Side-chain swaps in a nanobody designed against a bacterial peroxiredoxin

The target was a bacterial peroxiredoxin: MMENNKKMLVFCGSDDPSKSFPPFMLGCGAQAMDMELTLFFTLSGLNIIRRGYAERIQLPGAPKTLPEFLQIAKENGARFIACSAAFPILGIKGDDFIEGVEYGGIAEFVSLAEEADVVLTFC

The starting binder was a nanobody, numbered here sequentially along its chain: QVQLVESGGGSVQAGGSLRLSCAASGNTSSIDFMGWFRQGPGKEREGVASIFLGVGLTYYTDSVKGRFTISQDNAKNTIYLQMNSLKPEDTAMYFCAGWRDNKEVSRELPEVDYWGRGTQVTVSS

All structures and effects on binding were computed, and none was tested by experiment.

Adding E104->H, R107->K and P110->E to the binder's CDR3 loop was predicted to weaken binding relative to the starting design, which remained the baseline. E104 and R107 had only grazed the target, whereas P110 had rested on target S84, F87 and P88. The mutant could not be placed reliably. A charge beside that largely nonpolar patch may have been costly, but the swaps were not separated.

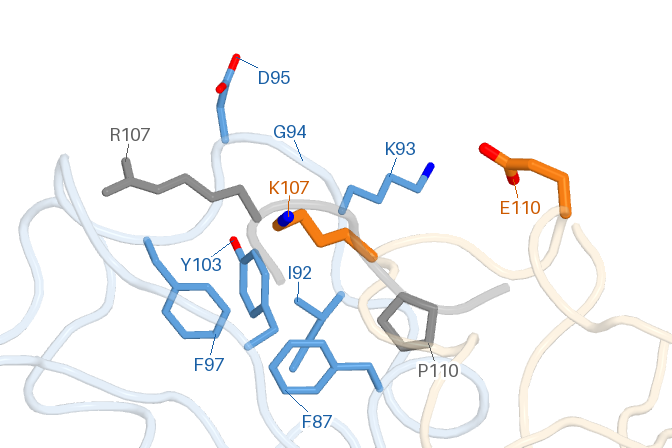
R107->K and P110->E overlaid on the baseline pose, with old side chains gray, new ones orange and target residues, including F87, K93 and Y103, blue. Here and below, any dashes link polar atoms that lie close in one sampled model; the description keeps to bonds found in a majority of the models.

The L109->F mutant was predicted to bind on par with the baseline. In CDR3, leucine had lain against target F87, K93, G94 and Y103. The larger ring kept these neighbors and reached target I92, apparently to no advantage, and was not retained.

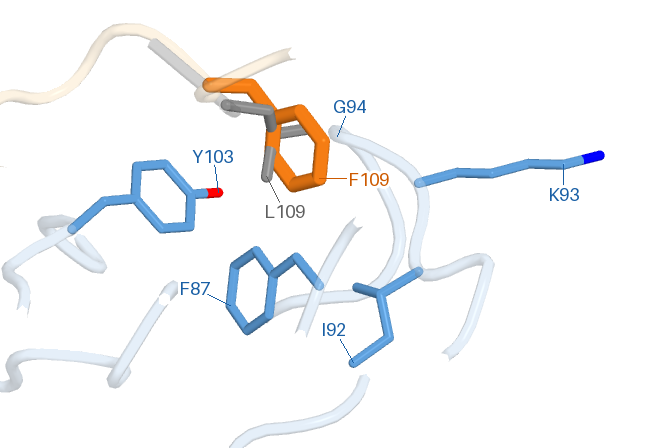
L109->F among target F87, I92, K93, G94 and Y103.

Carrying D101->Q, L109->F and P110->T in CDR3, the modeled complex appeared less stable than the baseline. D101 had touched target G105 and hydrogen-bonded to the backbone of target I106 and A107, while the mutant had no dependable pose. Since L109->F alone was tolerated, the other swaps were the likelier cause.

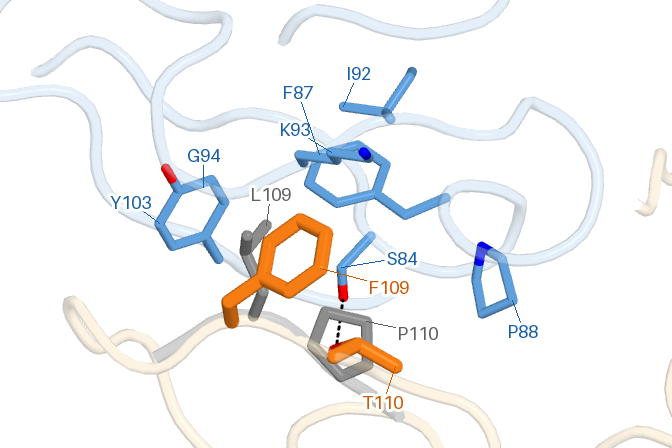
L109->F and P110->T near target S84, F87, P88 and Y103.

The pairing of Y59->G and S106->D underperformed the baseline in predicted binding. Y59, in CDR2, had contacted target A86, and S106, in CDR3, had shared a backbone hydrogen bond with target Y103. With no trustworthy pose, the loss of the ring could not be weighed against the new charge.

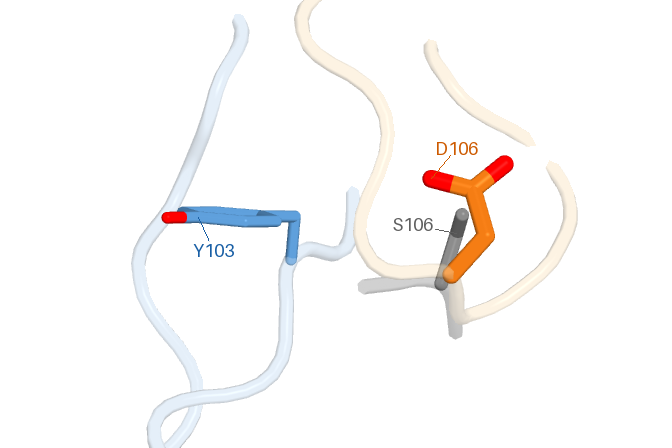
S106->D beside target Y103.

All told, the mutant with L57->Q and E108->Y was expected to bind about as well as the baseline and was set aside. In CDR2, glutamine lost leucine's faint contact with target I106. In CDR3, tyrosine merely brushed target Y103, as glutamate had.

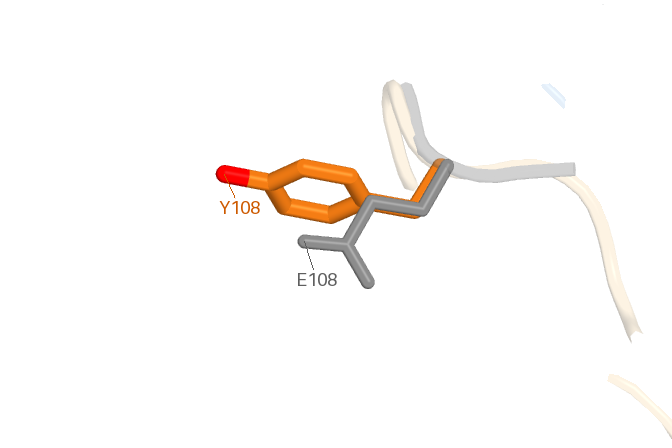
E108->Y, with no target residue near enough to be drawn.

Adding F52->D and E104->H made little difference to predicted binding, and neither was kept. In CDR2, F52 had leaned on target I106, which aspartate scarcely reached, while binder position 104 stayed at the fringe of target Y103 and E108. Hydrogen bonds from binder D101 to target A107 and from binder N102 to target G105 disappeared, suggesting that neither was essential.

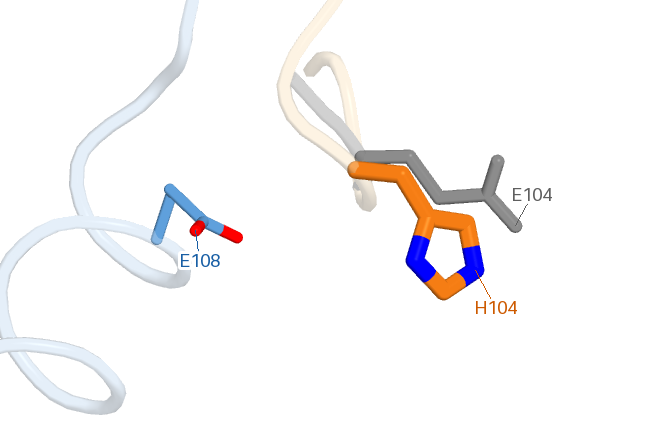
E104->H near target E108.

The mutant with W99->M and S106->V, both in CDR3, was predicted to bind more loosely than the baseline. W99 had covered target P88 and I89 and hydrogen-bonded to the backbone of target A85. Methionine lacks both the broad ring and its hydrogen-bond donor, but the new pose was uncertain and the valine could also have been responsible.

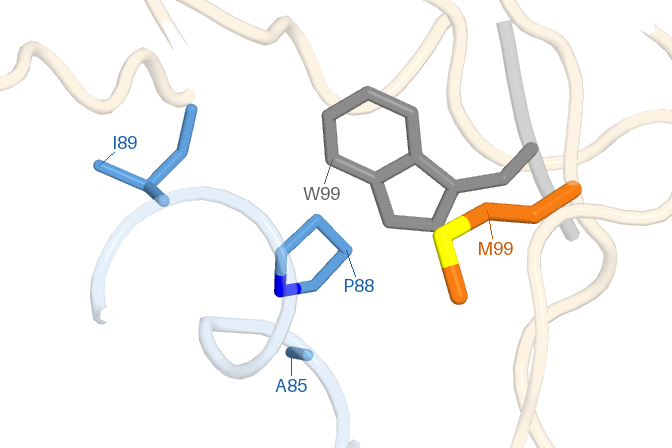
W99->M near target A85, P88 and I89.

With F33->Y and D101->F, the computed complex looked less stable than the baseline. F33, in CDR1, had sat against target A85 and I106, and no reliable pose emerged for the mutant. Replacing the small, hydrogen-bonding D101 with a ring was chemically more drastic than adding a hydroxyl to F33, though this mutant isolated neither.

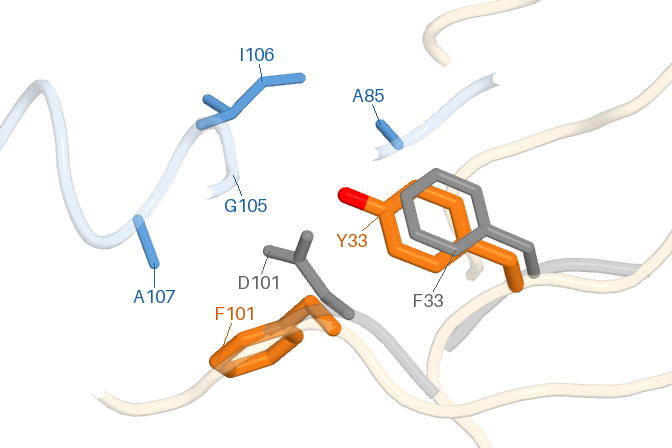
D101->F and F33->Y near target A85, G105, I106 and A107.

Together, F33->K and S106->G roughly matched the baseline in predicted binding and were not adopted. Lysine left target I106 and only skimmed target A85, while glycine preserved the backbone bond to target Y103, which needs no side chain. Binder V105 gained contact with target I81, but binder D101 lost its hold on target G105, I106 and A107. The contacts did not explain why these losses cost so little.

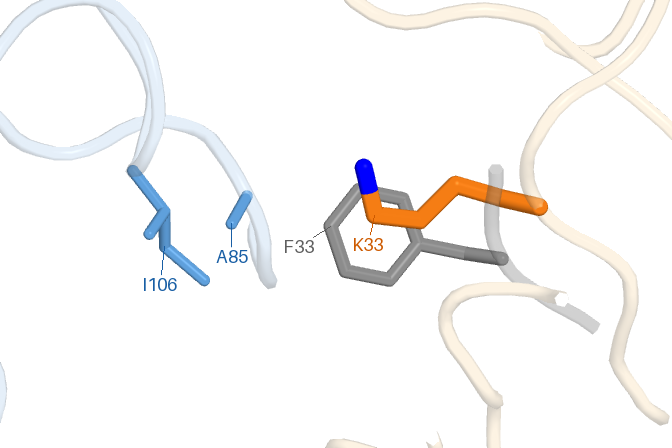
F33->K near target A85 and I106.

Overall, the V112->L mutant bound no differently in the model, so the baseline stood. The longer CDR3 side chain settled against target P88, which valine had hardly reached, but the added nonpolar contact brought no evident benefit.

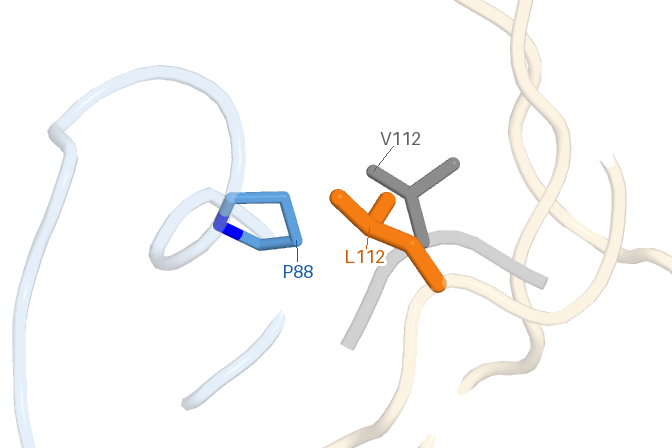
V112->L beside target P88.

Introducing D101->L and L109->I was expected to make binding weaker than the baseline's. The mutant's position on the target was unresolved. Leucine has no side-chain group to accept hydrogen bonds from target I106 and A107, and isoleucine, which branches closer to the backbone, may have fitted less well against target F87 and Y103.

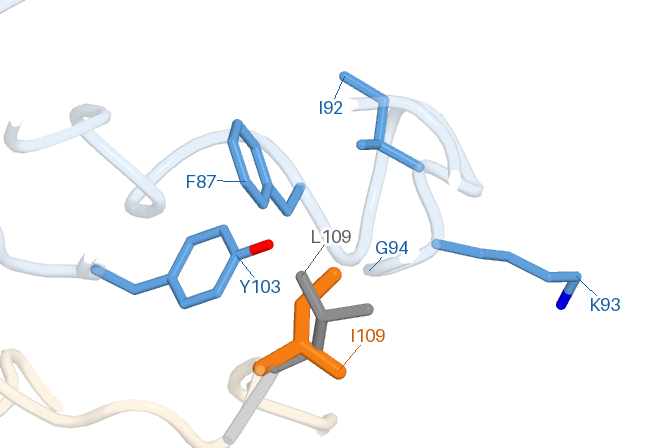
L109->I among target F87, I92, K93, G94 and Y103.

The CDR3 mutant with N102->T, E104->T and R107->S came out level with the baseline in predicted binding and was not carried forward. T102 kept asparagine's contact with target G104 and backbone bond to target G105, and added a hydrogen bond to target S84. That bond may simply have replaced one to water. The other two positions remained peripheral.

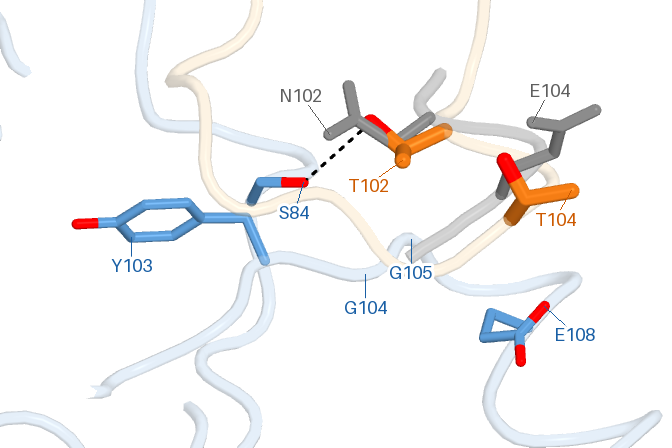
N102->T and E104->T near target S84, Y103, G104, G105 and E108.

Carrying F33->W and N102->L, the modeled complex appeared more stable than the baseline, and this mutant replaced it. W33 presented a larger ring to the same target residues, A85 and I106. L102 gave up the backbone bond to target G105 but lay against target Y103 as well as G104. Elsewhere, binder L57 closed onto target I106 and binder Y59 onto target A85, while binder D101 lost its bond to target A107. Broader nonpolar contact plausibly outweighed the lost bonds, although neither swap could be credited alone.

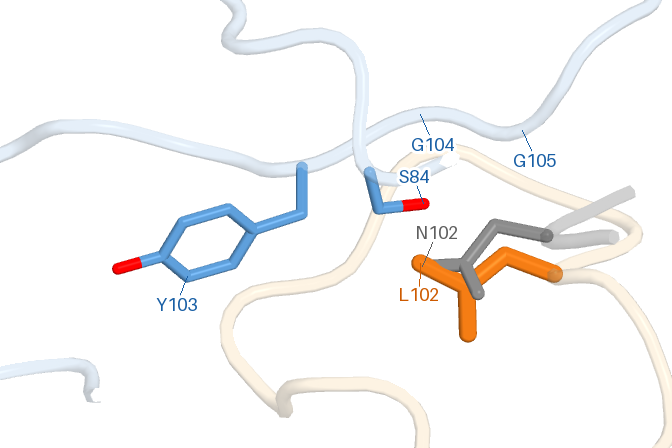
N102->L near target S84, Y103, G104 and G105.

The Y59->I swap outperformed the new baseline in predicted binding and was carried forward. Isoleucine retained tyrosine's contacts with target A85 and A86 and also reached target I89. A branched aliphatic side chain in CDR2 probably fitted this nonpolar surface better than a flat ring with a polar tip.

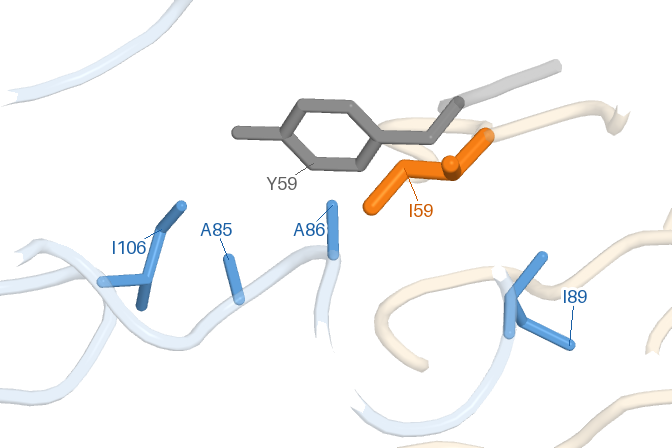
Y59->I near target A85, A86, I89 and I106.

Taken as a whole, the mutant with G54->A, L57->I and P110->V was predicted to bind more strongly and became the baseline. In CDR2, position 54 made no lasting target contact before or after, and I57 met target I106 as leucine had. V110 lost proline's contacts with target S84 and P88, and binder D101 fitted less closely against target I106. The contacts did not account for the gain.

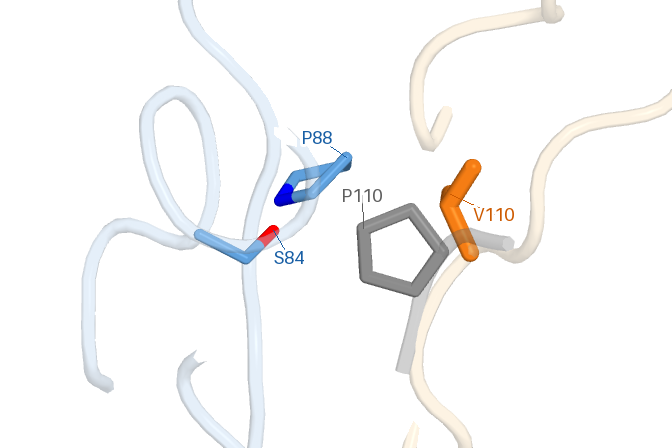
P110->V near target S84 and P88.

Adding S106->V to this baseline was predicted to weaken binding, and the swap was dropped. The backbone bond to target Y103 survived, and binder D101 regained close contact with target I106, so no lost contact explained the result. Because glycine had been tolerated here alongside another swap, valine's branched bulk may have strained the loop.

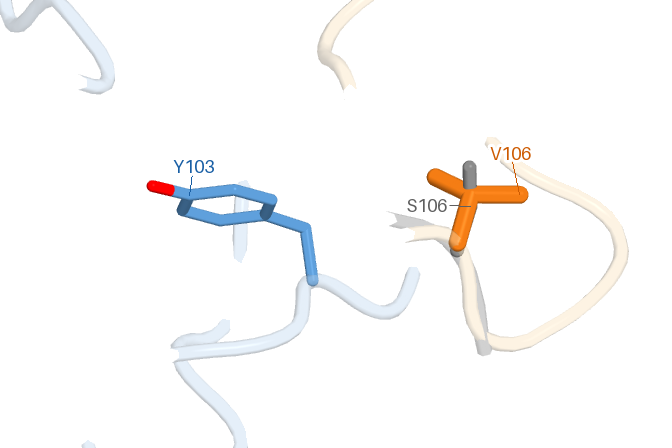
S106->V beside target Y103.

The D101->F mutant was predicted to bind far more loosely than the baseline. Aspartate had touched target G105 and hydrogen-bonded to the backbone of target I106, whereas the mutant had no credible pose. Glutamine and leucine here had also appeared only in mutants with weaker predicted binding. Yet D101 had once lost its contacts without a net penalty, so the larger replacements may have crowded the site as well as removing a hydrogen bond.

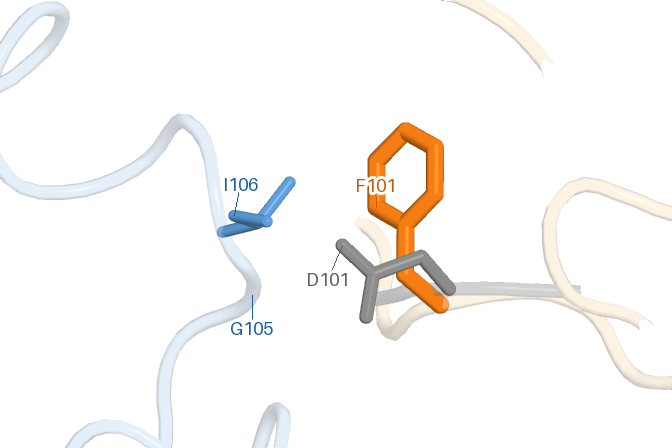
D101->F overlaid on the baseline pose near target G105 and I106.

The best design combined F33->W, G54->A, L57->I, Y59->I, N102->L and P110->V. Its interface was modeled with confidence, and its predicted binding was far better than that of the starting design.

Its sequence was: QVQLVESGGGSVQAGGSLRLSCAASGNTSSIDWMGWFRQGPGKEREGVASIFLAVGITIYTDSVKGRFTISQDNAKNTIYLQMNSLKPEDTAMYFCAGWRDLKEVSRELVEVDYWGRGTQVTVSS

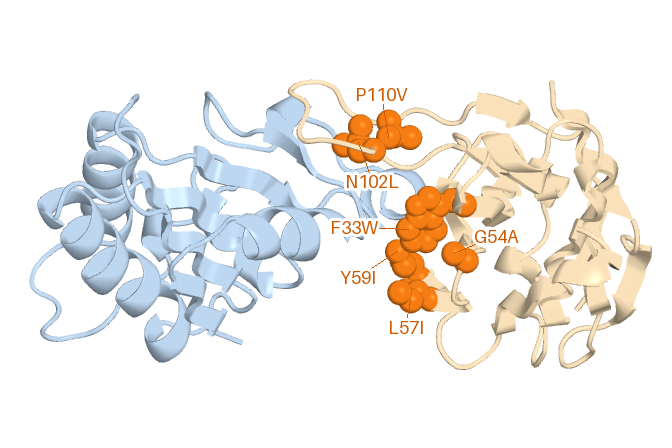
The whole final complex, with the target pale blue, the binder pale orange and the side chains that differ from the start as orange spheres.

The predictions favored a binder that covered target A85, A86, P88, I89 and I106 with nonpolar side chains. Binder W33, F37, F52, I57, I59 and W99 supplied these, with isoleucine at position 59 the only gain traced to a single swap. Along the target strand from E102 to G104, they favored nonpolar binder residues at 102, 105 and 109, and a small residue at binder position 106 making a backbone bond to target Y103. The clearest preference was for aspartate at binder position 101, beside the backbone of target G105 and I106. The swaps to avoid in the binder were a bulky residue at 101 and valine at 106, while extra bulk at 109 or 112 and polar swaps at the rim offered no predicted gain.